Minibinder design against Pseudomonas acyl carrier protein

The target is acyl carrier protein from Pseudomonas.

Target sequence: MSDFLTDESGLEHQVKKVLSDYFSVSWTTIEIHSRLVEDLYVDSVGVVEIVMALNEAFGIDLPEEGVEQWKTVGDICELVNATARSLDRIH

Starting binder sequence: SEESEKYFNPEQKKIAKEIRASQEPVFAEIDRILAEGKTEANKKETDRIFLKGMRATANAIMAKYGPKADIVIFLVAVSLAEELRRKQQ

A model of the two together, with the target as the first chain:
């Protein structure tokens, strides 16, 4: 059983951990509804940096179309989950 | 991604060319480091060098072209990040 990719609570925690390490902040500052631009001040390079970190942490390849639509931490979690499920079905 | 760049209008293509030109010396340094070995330490160092260079380029491009450049910066940066990953493998 994949502990990271089949448990929404566990996935959310792992995503928040990656983001907290990236932002050098407490993970309790990062909430599912936190807005990347308005609340976390992420710019385009910051998005690329986050994508690189998530791809490494989860062993996935996030699609740029989905990344372009990110507004909140919840959107990140959804895309990571969807990408991981898609990879499992192919492999 | 490089595929997304095919759909750029002429101004976006100009911006993309400037971004890629700005990144040439950064990737030359990345190549030198990776030639010493593709260790985990060197992969992390080249990630850091890439992101530092990309941020400097992004700031300069945004100052020059304004917000319309943001999508170009993002798509070119994604493409360059993919190229970096290929070099690290």
């Amino acid at each position: 059983m994949s502990d990271f990719l089949t448990d929404e609570s566990g996935l959310e925690h792992q995503v928040k951990k990656v983001l907290s390490d990236y932002f050098s902040v407490s993970w309790t500052t990062i909430e599912i509804h936190s807005r990347l631009v308005e609340d976390l001040y992420v710019d385009s390079v910051g998005v690329v940096e986050i994508v690189m970190a998530l791809n490494e942490a989860f062993g996935i390849d996030l699609p740029e179309e989905g990344v372009e639509q990110w507004k909140t931490v919840g959107d990140i979690c959804e895309l990571v989950n969807a990408t991981a499920r898609s990879l499992d079905r192919i492999h | 991604s490089e595929e997304s760049e095919k759909y750029f209008n002429p101004e976006q293509k100009k911006i993309a060319k400037e971004i890629r030109a700005s990144q040439e010396p950064v990737f030359a340094e990345i190549d030198r480091i990776l030639a010493e070995g593709k260790t985990e330490a060197n992969k992390k160092e080249t990630d850091r060098i890439f992101l530092k260079g990309m941020r400097a380029t992004a700031n300069a491009i945004m100052a020059k072209y304004g917000p319309k450049a943001d999508i170009v910066i993002f798509l070119v940066a994604v493409s360059l990040a993919e190229e970096l990953r290929r070099k690290q493998q």

Every structure and outcome described here is a computed prediction, and none has been measured.

Round 1. The binder takes L51M and D70E together. Its Leu51, on helix 3, rests against target Glu49 and Met52, while its Asp70, on helix 4, hydrogen-bonds to target Ser44. The variant is predicted to bind more weakly, so the starting design remains the baseline. Met51 keeps target Glu49 but trades Met52 for Val45, and Glu70 holds Ser44 with an added backbone hydrogen bond. These contacts do not reveal which change is responsible.

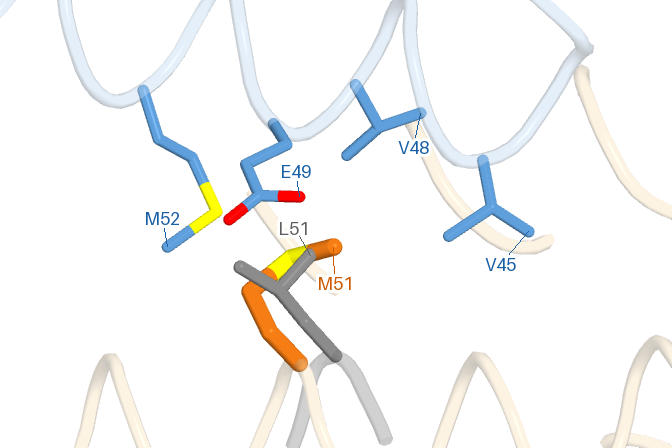
L51M is shown with the old binder side chain in gray, the new one in orange, and target Val45, Val48, Glu49 and Met52 in blue. Here and below, any dashes link polar atoms that lie close in one sampled model; only those that persist from model to model count as bonds in the text.

Round 2. L51Y alone puts an aromatic ring in place of the leucine that touches target Glu49 and Met52. Predicted affinity is essentially unchanged, and the change is not kept. Tyr51 lies against target Val48 and Glu49. Binder Asp47 and Phe50 lose target Met52, and binder Arg55 loses its salt bridge to Glu49. Meanwhile binder Ile71 reaches target Glu68, and binder Ala77 and Val78 reach Val48. The gains along helix 4 may offset the losses along helix 3.

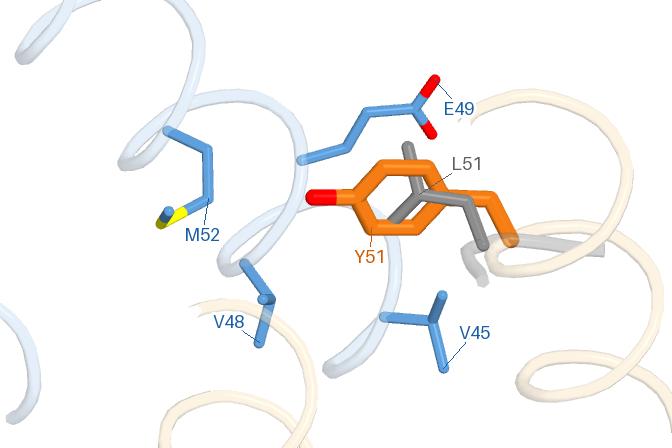
L51Y is shown beside target Val45, Val48, Glu49 and Met52.

Round 3. E40Y and D47W replace acidic residues on binder helix 3. Both sit near the like charge of target Glu56, and Asp47 also touches target Met52. Together the changes are expected to reduce affinity sharply, and the baseline stands. Tyr40 finds no lasting partner. Trp47 contacts target Met52, but binder Phe50 and Leu51 no longer do. The bulky indole may crowd its neighbors, outweighing any relief from charge repulsion, although its effect cannot be separated from that of Tyr40.

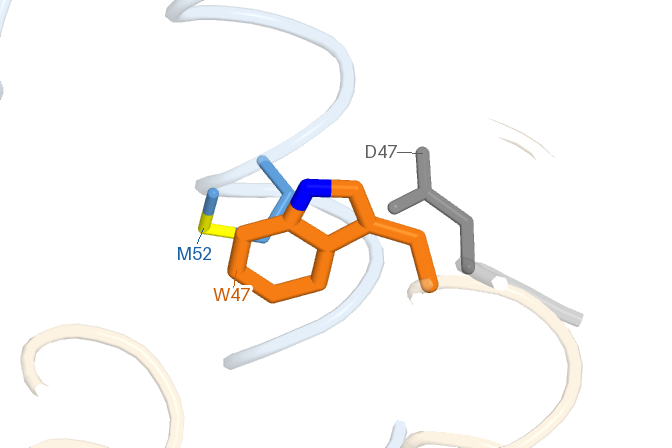
D47W is shown with target Met52.

Round 4. R85E reverses the charge of binder Arg85, which forms a salt bridge from helix 4 to target Asp61. The variant is predicted to bind about as well as the baseline, so arginine stays. Glu85 makes no persistent contact with the target. The bridge therefore seems to contribute little, as is common for ion pairs that compete with water.

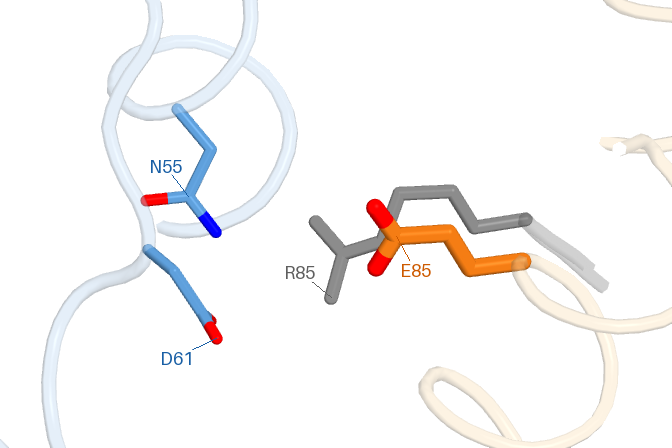
R85E appears alongside target Asn55 and Asp61.

Round 5. S1T is paired with R85K. Binder Ser1, in the N-terminal loop, makes a backbone hydrogen bond to target Glu64, and binder Arg85 pairs with target Asp61. Weaker binding is predicted, and the pair is set aside. Thr1 only grazes target Glu64, and Lys85 only brushes target Ile60 and Asp61. Since round 4 tolerates losing the salt bridge, the disturbed N-terminus is a plausible cause, but neither change is isolated here.

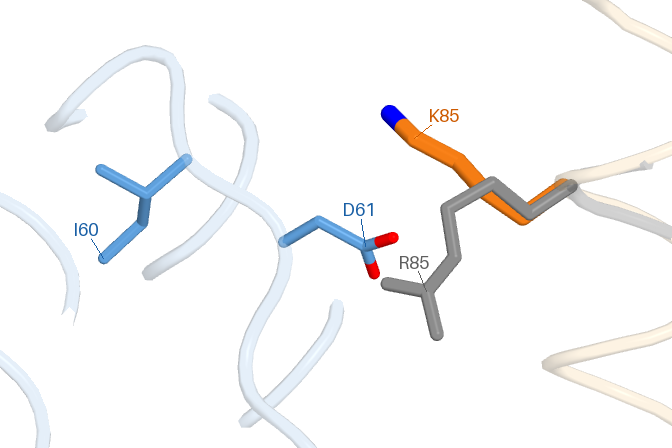
R85K is shown near target Ile60 and Asp61, with the old binder laid onto the new pose.

Round 6. The changes are S4H and A77W. On binder helix 1, Ser4 hydrogen-bonds to target Glu64; on helix 4, Ala77 lies just within reach of target Val48. A large drop in affinity is predicted, and neither change is kept. The variant cannot be placed reliably on the target, so it has no contacts to interpret. Both changes put rings where small side chains were, and a lack of room at either site is one possible explanation.

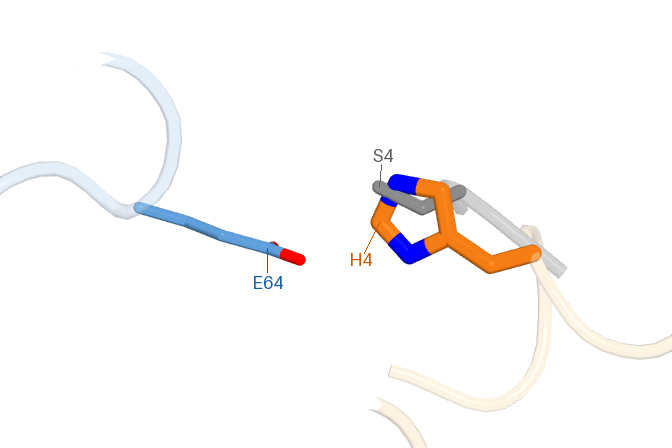
S4H is shown with target Glu64.

Round 7. F50R is combined with D70E. Binder Phe50, on helix 3, leans on target Met52, and binder Asp70 bonds to target Ser44. This design is predicted to bind far more weakly, leaving the baseline in place. No dependable binding arrangement emerges for it. A charged arginine would be a poor substitute for a ring against the nonpolar methionine, though this round alone cannot assign the loss to it.

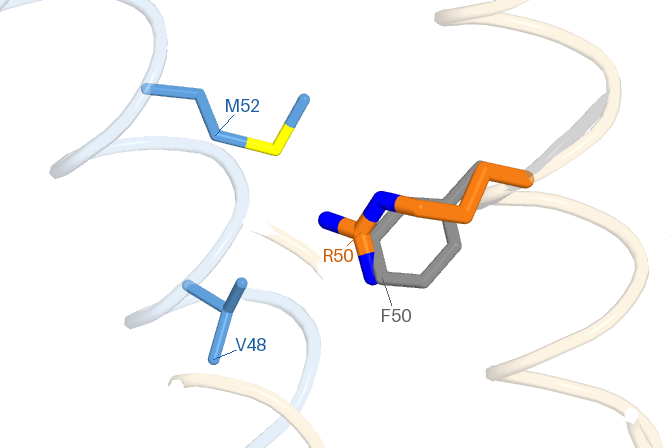
F50R is shown near target Val48 and Met52, with the variant laid onto the earlier design's pose.

Round 8. D70E is now made alone, lengthening the binder acid that hydrogen-bonds to target Ser44. It is expected to leave affinity much the same and is not adopted. Glu70 bonds to Ser44 more extensively, including through the backbone. Binder Ser1 and Ser4 shift their hydrogen bonds from target Glu64 to Glu68, and binder Met54 loses target Val45, so gains and losses may cancel. The result points toward L51M and F50R as the liabilities in rounds 1 and 7, unless those combinations matter in themselves.

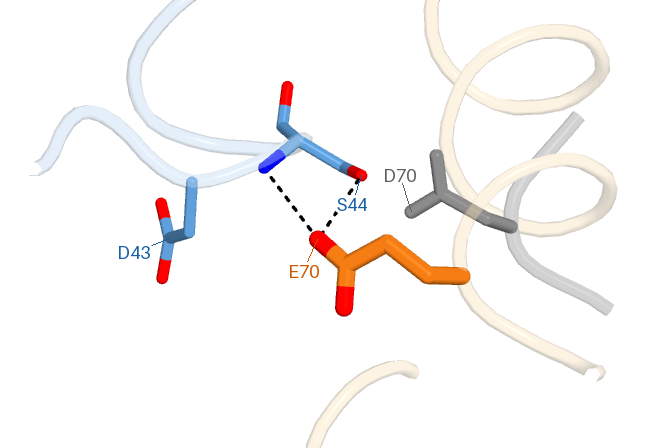
D70E appears next to target Asp43 and Ser44.

Round 9. D47N removes the charge from binder Asp47, which touches target Met52 and lies near target Glu56. Predicted binding hardly moves, and the baseline keeps aspartate. Asn47 preserves the Met52 contact without the like-charge pairing, while binder Arg85 gains contact with target Asn55 and a hydrogen bond to the backbone of target Ile60. Repulsion at position 47 appears minor, which suggests that losing this charge is not the problem in round 3.

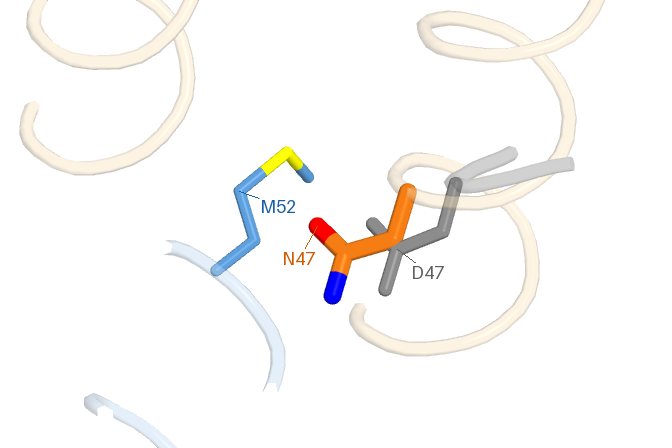
D47N is shown beside target Met52.

Round 10. M54Y and R85H alter binder Met54, which sits on helix 3 against target Val45, and the arginine that bridges to target Asp61. The pair is expected to reduce affinity and is dropped. Tyr54 makes only glancing contact with Val45, His85 has no stable partner, and binder Ala77 settles against target Val48. Given the tolerance of position 85 in round 4, a rigid ring fitting Val45 less well than flexible methionine is a reasonable but unproven explanation.

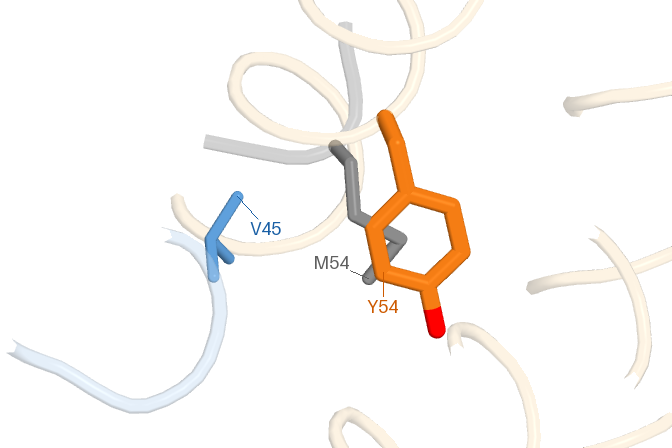
M54Y is shown with target Val45.

Round 11. S1N and L51H come together. Binder Ser1 has its backbone hydrogen bond to target Glu64, and binder Leu51 contacts target Glu49 and Met52. The prediction is for weaker binding, so the baseline is unchanged. Asn1 keeps the backbone bond and adds packing against Glu64, while His51 retains the leucine's partners. Binder Ile71 and Ala77 gain target Glu68 and Val48, respectively, and binder Asp47 loses Met52. The contacts do not readily explain the decline, though partly burying a polar histidine could carry a cost.

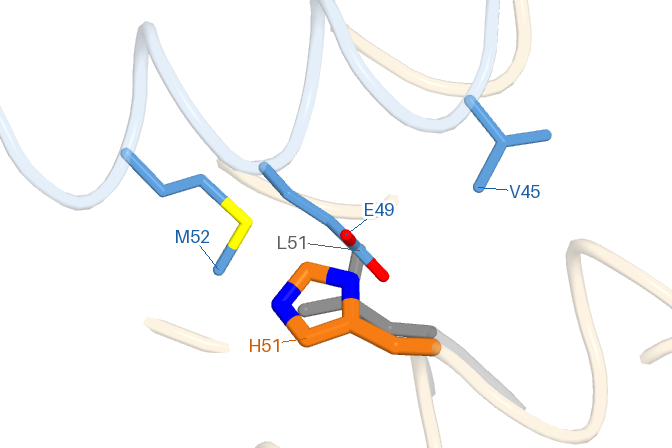
L51H appears among target Val45, Glu49 and Met52.

Round 12. R55Q and R85K replace two binder arginines. Arg55, on helix 3, forms salt bridges with target Asp43 and Glu49 and rests on Val45; Arg85 bridges to target Asp61. The variant is predicted to bind more tightly, and both changes enter the baseline. Gln55 hydrogen-bonds to target Asp43 and keeps Val45, while Lys85 merely skims target Ile60. The gain thus comes despite lost salt bridges. Glutamine may serve this site at a lower cost in desolvation and flexibility than arginine. Lys85 seems the less likely source, given its faint contact and round 5, but neither change is tested alone.

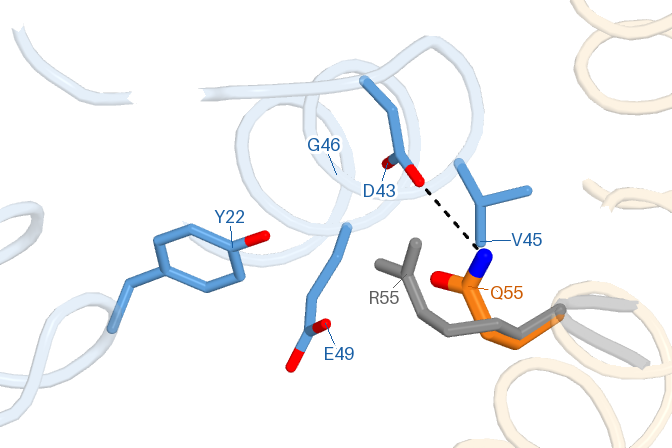
R55Q is shown with target Tyr22, Asp43, Val45, Gly46 and Glu49.

Round 13. F74K substitutes lysine for binder Phe74, whose ring extends from helix 4 to target Val47, Val48, Val67 and Glu68. Affinity is expected to fall steeply, and phenylalanine is retained. Lys74 touches target Val47 and hydrogen-bonds to the backbone of Glu68, but gives up Val48 and Val67. Elsewhere, binder Ser1 and Leu75 lose their interactions with target Glu64, and binder Met54 loses Val45. New contacts from binder Phe50 and Ala77 to target Val48, and from binder Ile73 to target Ser44, do not compensate. The target's valine cluster probably needs a broad nonpolar partner, which a slender charged chain cannot provide.

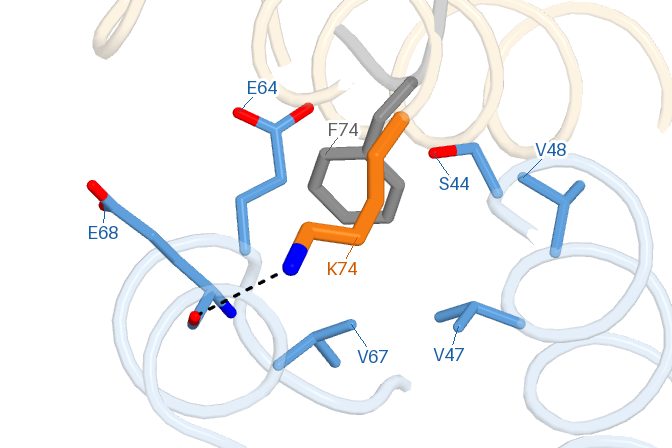
F74K is shown among target Ser44, Val47, Val48, Glu64, Val67 and Glu68.

Round 14. D70Y replaces binder Asp70, which in the current baseline holds target Ser44 through backbone and side-chain hydrogen bonds. Much weaker binding is predicted, and the change is discarded. Tyr70 lies against target Asp43 and Ser44, but the hydrogen bonds are gone. Because glutamate preserves bonding to Ser44 and is tolerated in round 8, this site likely needs a well-placed hydrogen-bond acceptor and gains little from aromatic bulk.

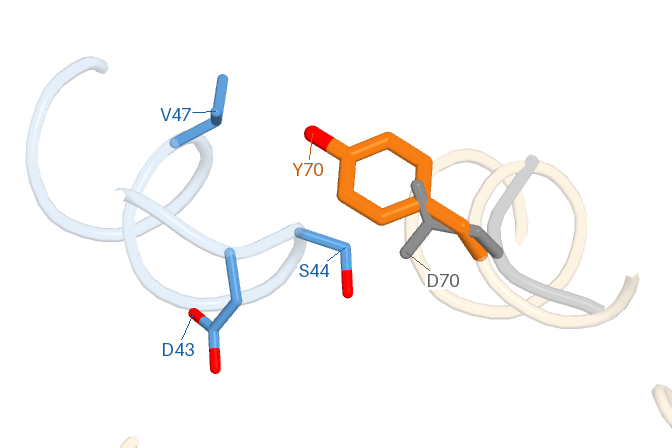
D70Y appears beside target Asp43, Ser44 and Val47.

Round 15. Q55G removes the side chain of binder Gln55, which bonds to target Asp43 and touches Val45. This is expected to reduce affinity, so glutamine stays. Gly55 loses the hydrogen bond and scarcely reaches Val45. The glutamine side chain therefore seems useful in its own right, although glycine may also destabilize helix 3.

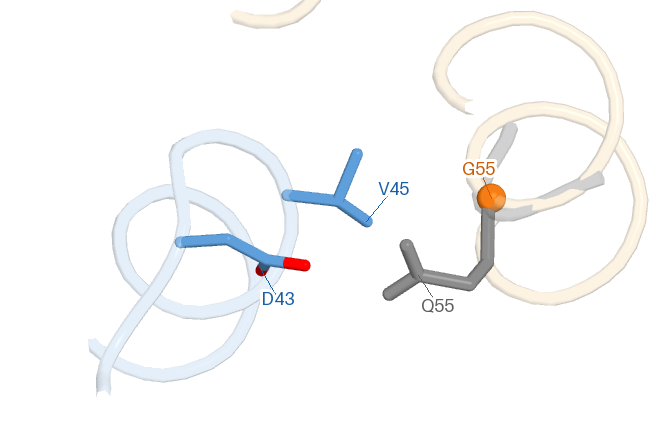
Q55G is shown with target Asp43 and Val45.

Round 16. V78F enlarges binder Val78, which contacts target Glu64 and sits one turn along helix 4 from binder Phe74. The change is expected to enhance affinity and is carried forward. Phe78 keeps target Glu64 and extends to Val51 and Val67. The ring probably covers nonpolar surface that valine is too short to reach, continuing the patch begun by Phe74. That benefit apparently outweighs a new approach of binder Glu82 to the like-charged target Asp61.

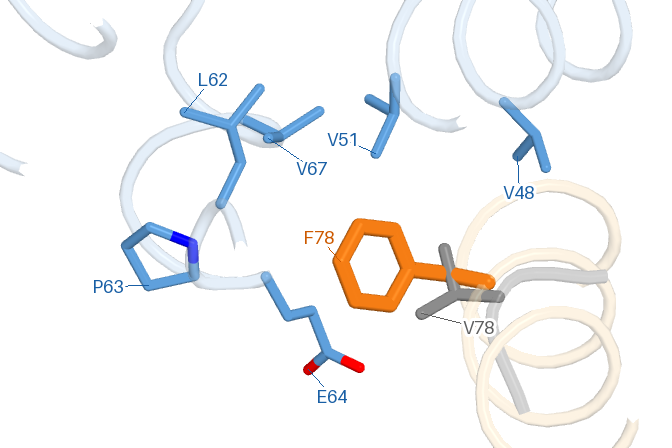
V78F is shown among target Val48, Val51, Leu62, Pro63, Glu64 and Val67.

The best design overall carries R55Q, V78F and R85K. It is predicted to bind far more tightly than the starting design, and its interface is modelled with confidence.

Final binder sequence: SEESEKYFNPEQKKIAKEIRASQEPVFAEIDRILAEGKTEANKKETDRIFLKGMQATANAIMAKYGPKADIVIFLVAFSLAEELKRKQQ

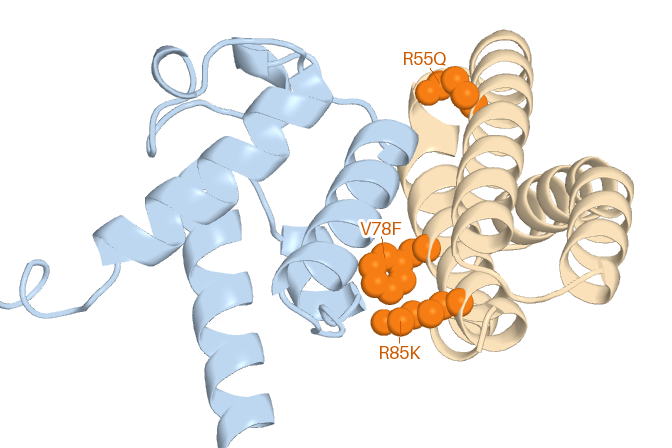
The whole final complex is shown with the target in pale blue, the binder in pale orange, and the side chains from R55Q, V78F and R85K as orange spheres.

For this target, the predictions favor a nonpolar center bordered by hydrogen bonds. On binder helix 4, phenylalanines at 74 and 78 together cover target Val47, Val48, Val51 and Val67. On helix 3, they favor keeping binder Phe50 and Leu51 against target Met52, and binder Met54 against target Val45. That evidence comes mostly from paired changes, and tyrosine is tolerated at 51.

Among the binder's polar positions, the predictions favor aspartate or glutamate at 70 for target Ser44, and glutamine at 55 for target Asp43 and Val45. More tentatively, they support leaving the small serines at 1 and 4 beside target Glu64. Although the target site is acidic, charge matching at binder positions 47 and 85 brings little predicted benefit. The substitutions to avoid are lysine at 74, tyrosine at 70 and glycine at 55, and probably arginine at 50. Large rings at binder positions 4, 40, 47, 54 and 77 also deserve caution, though each is tested only alongside another change.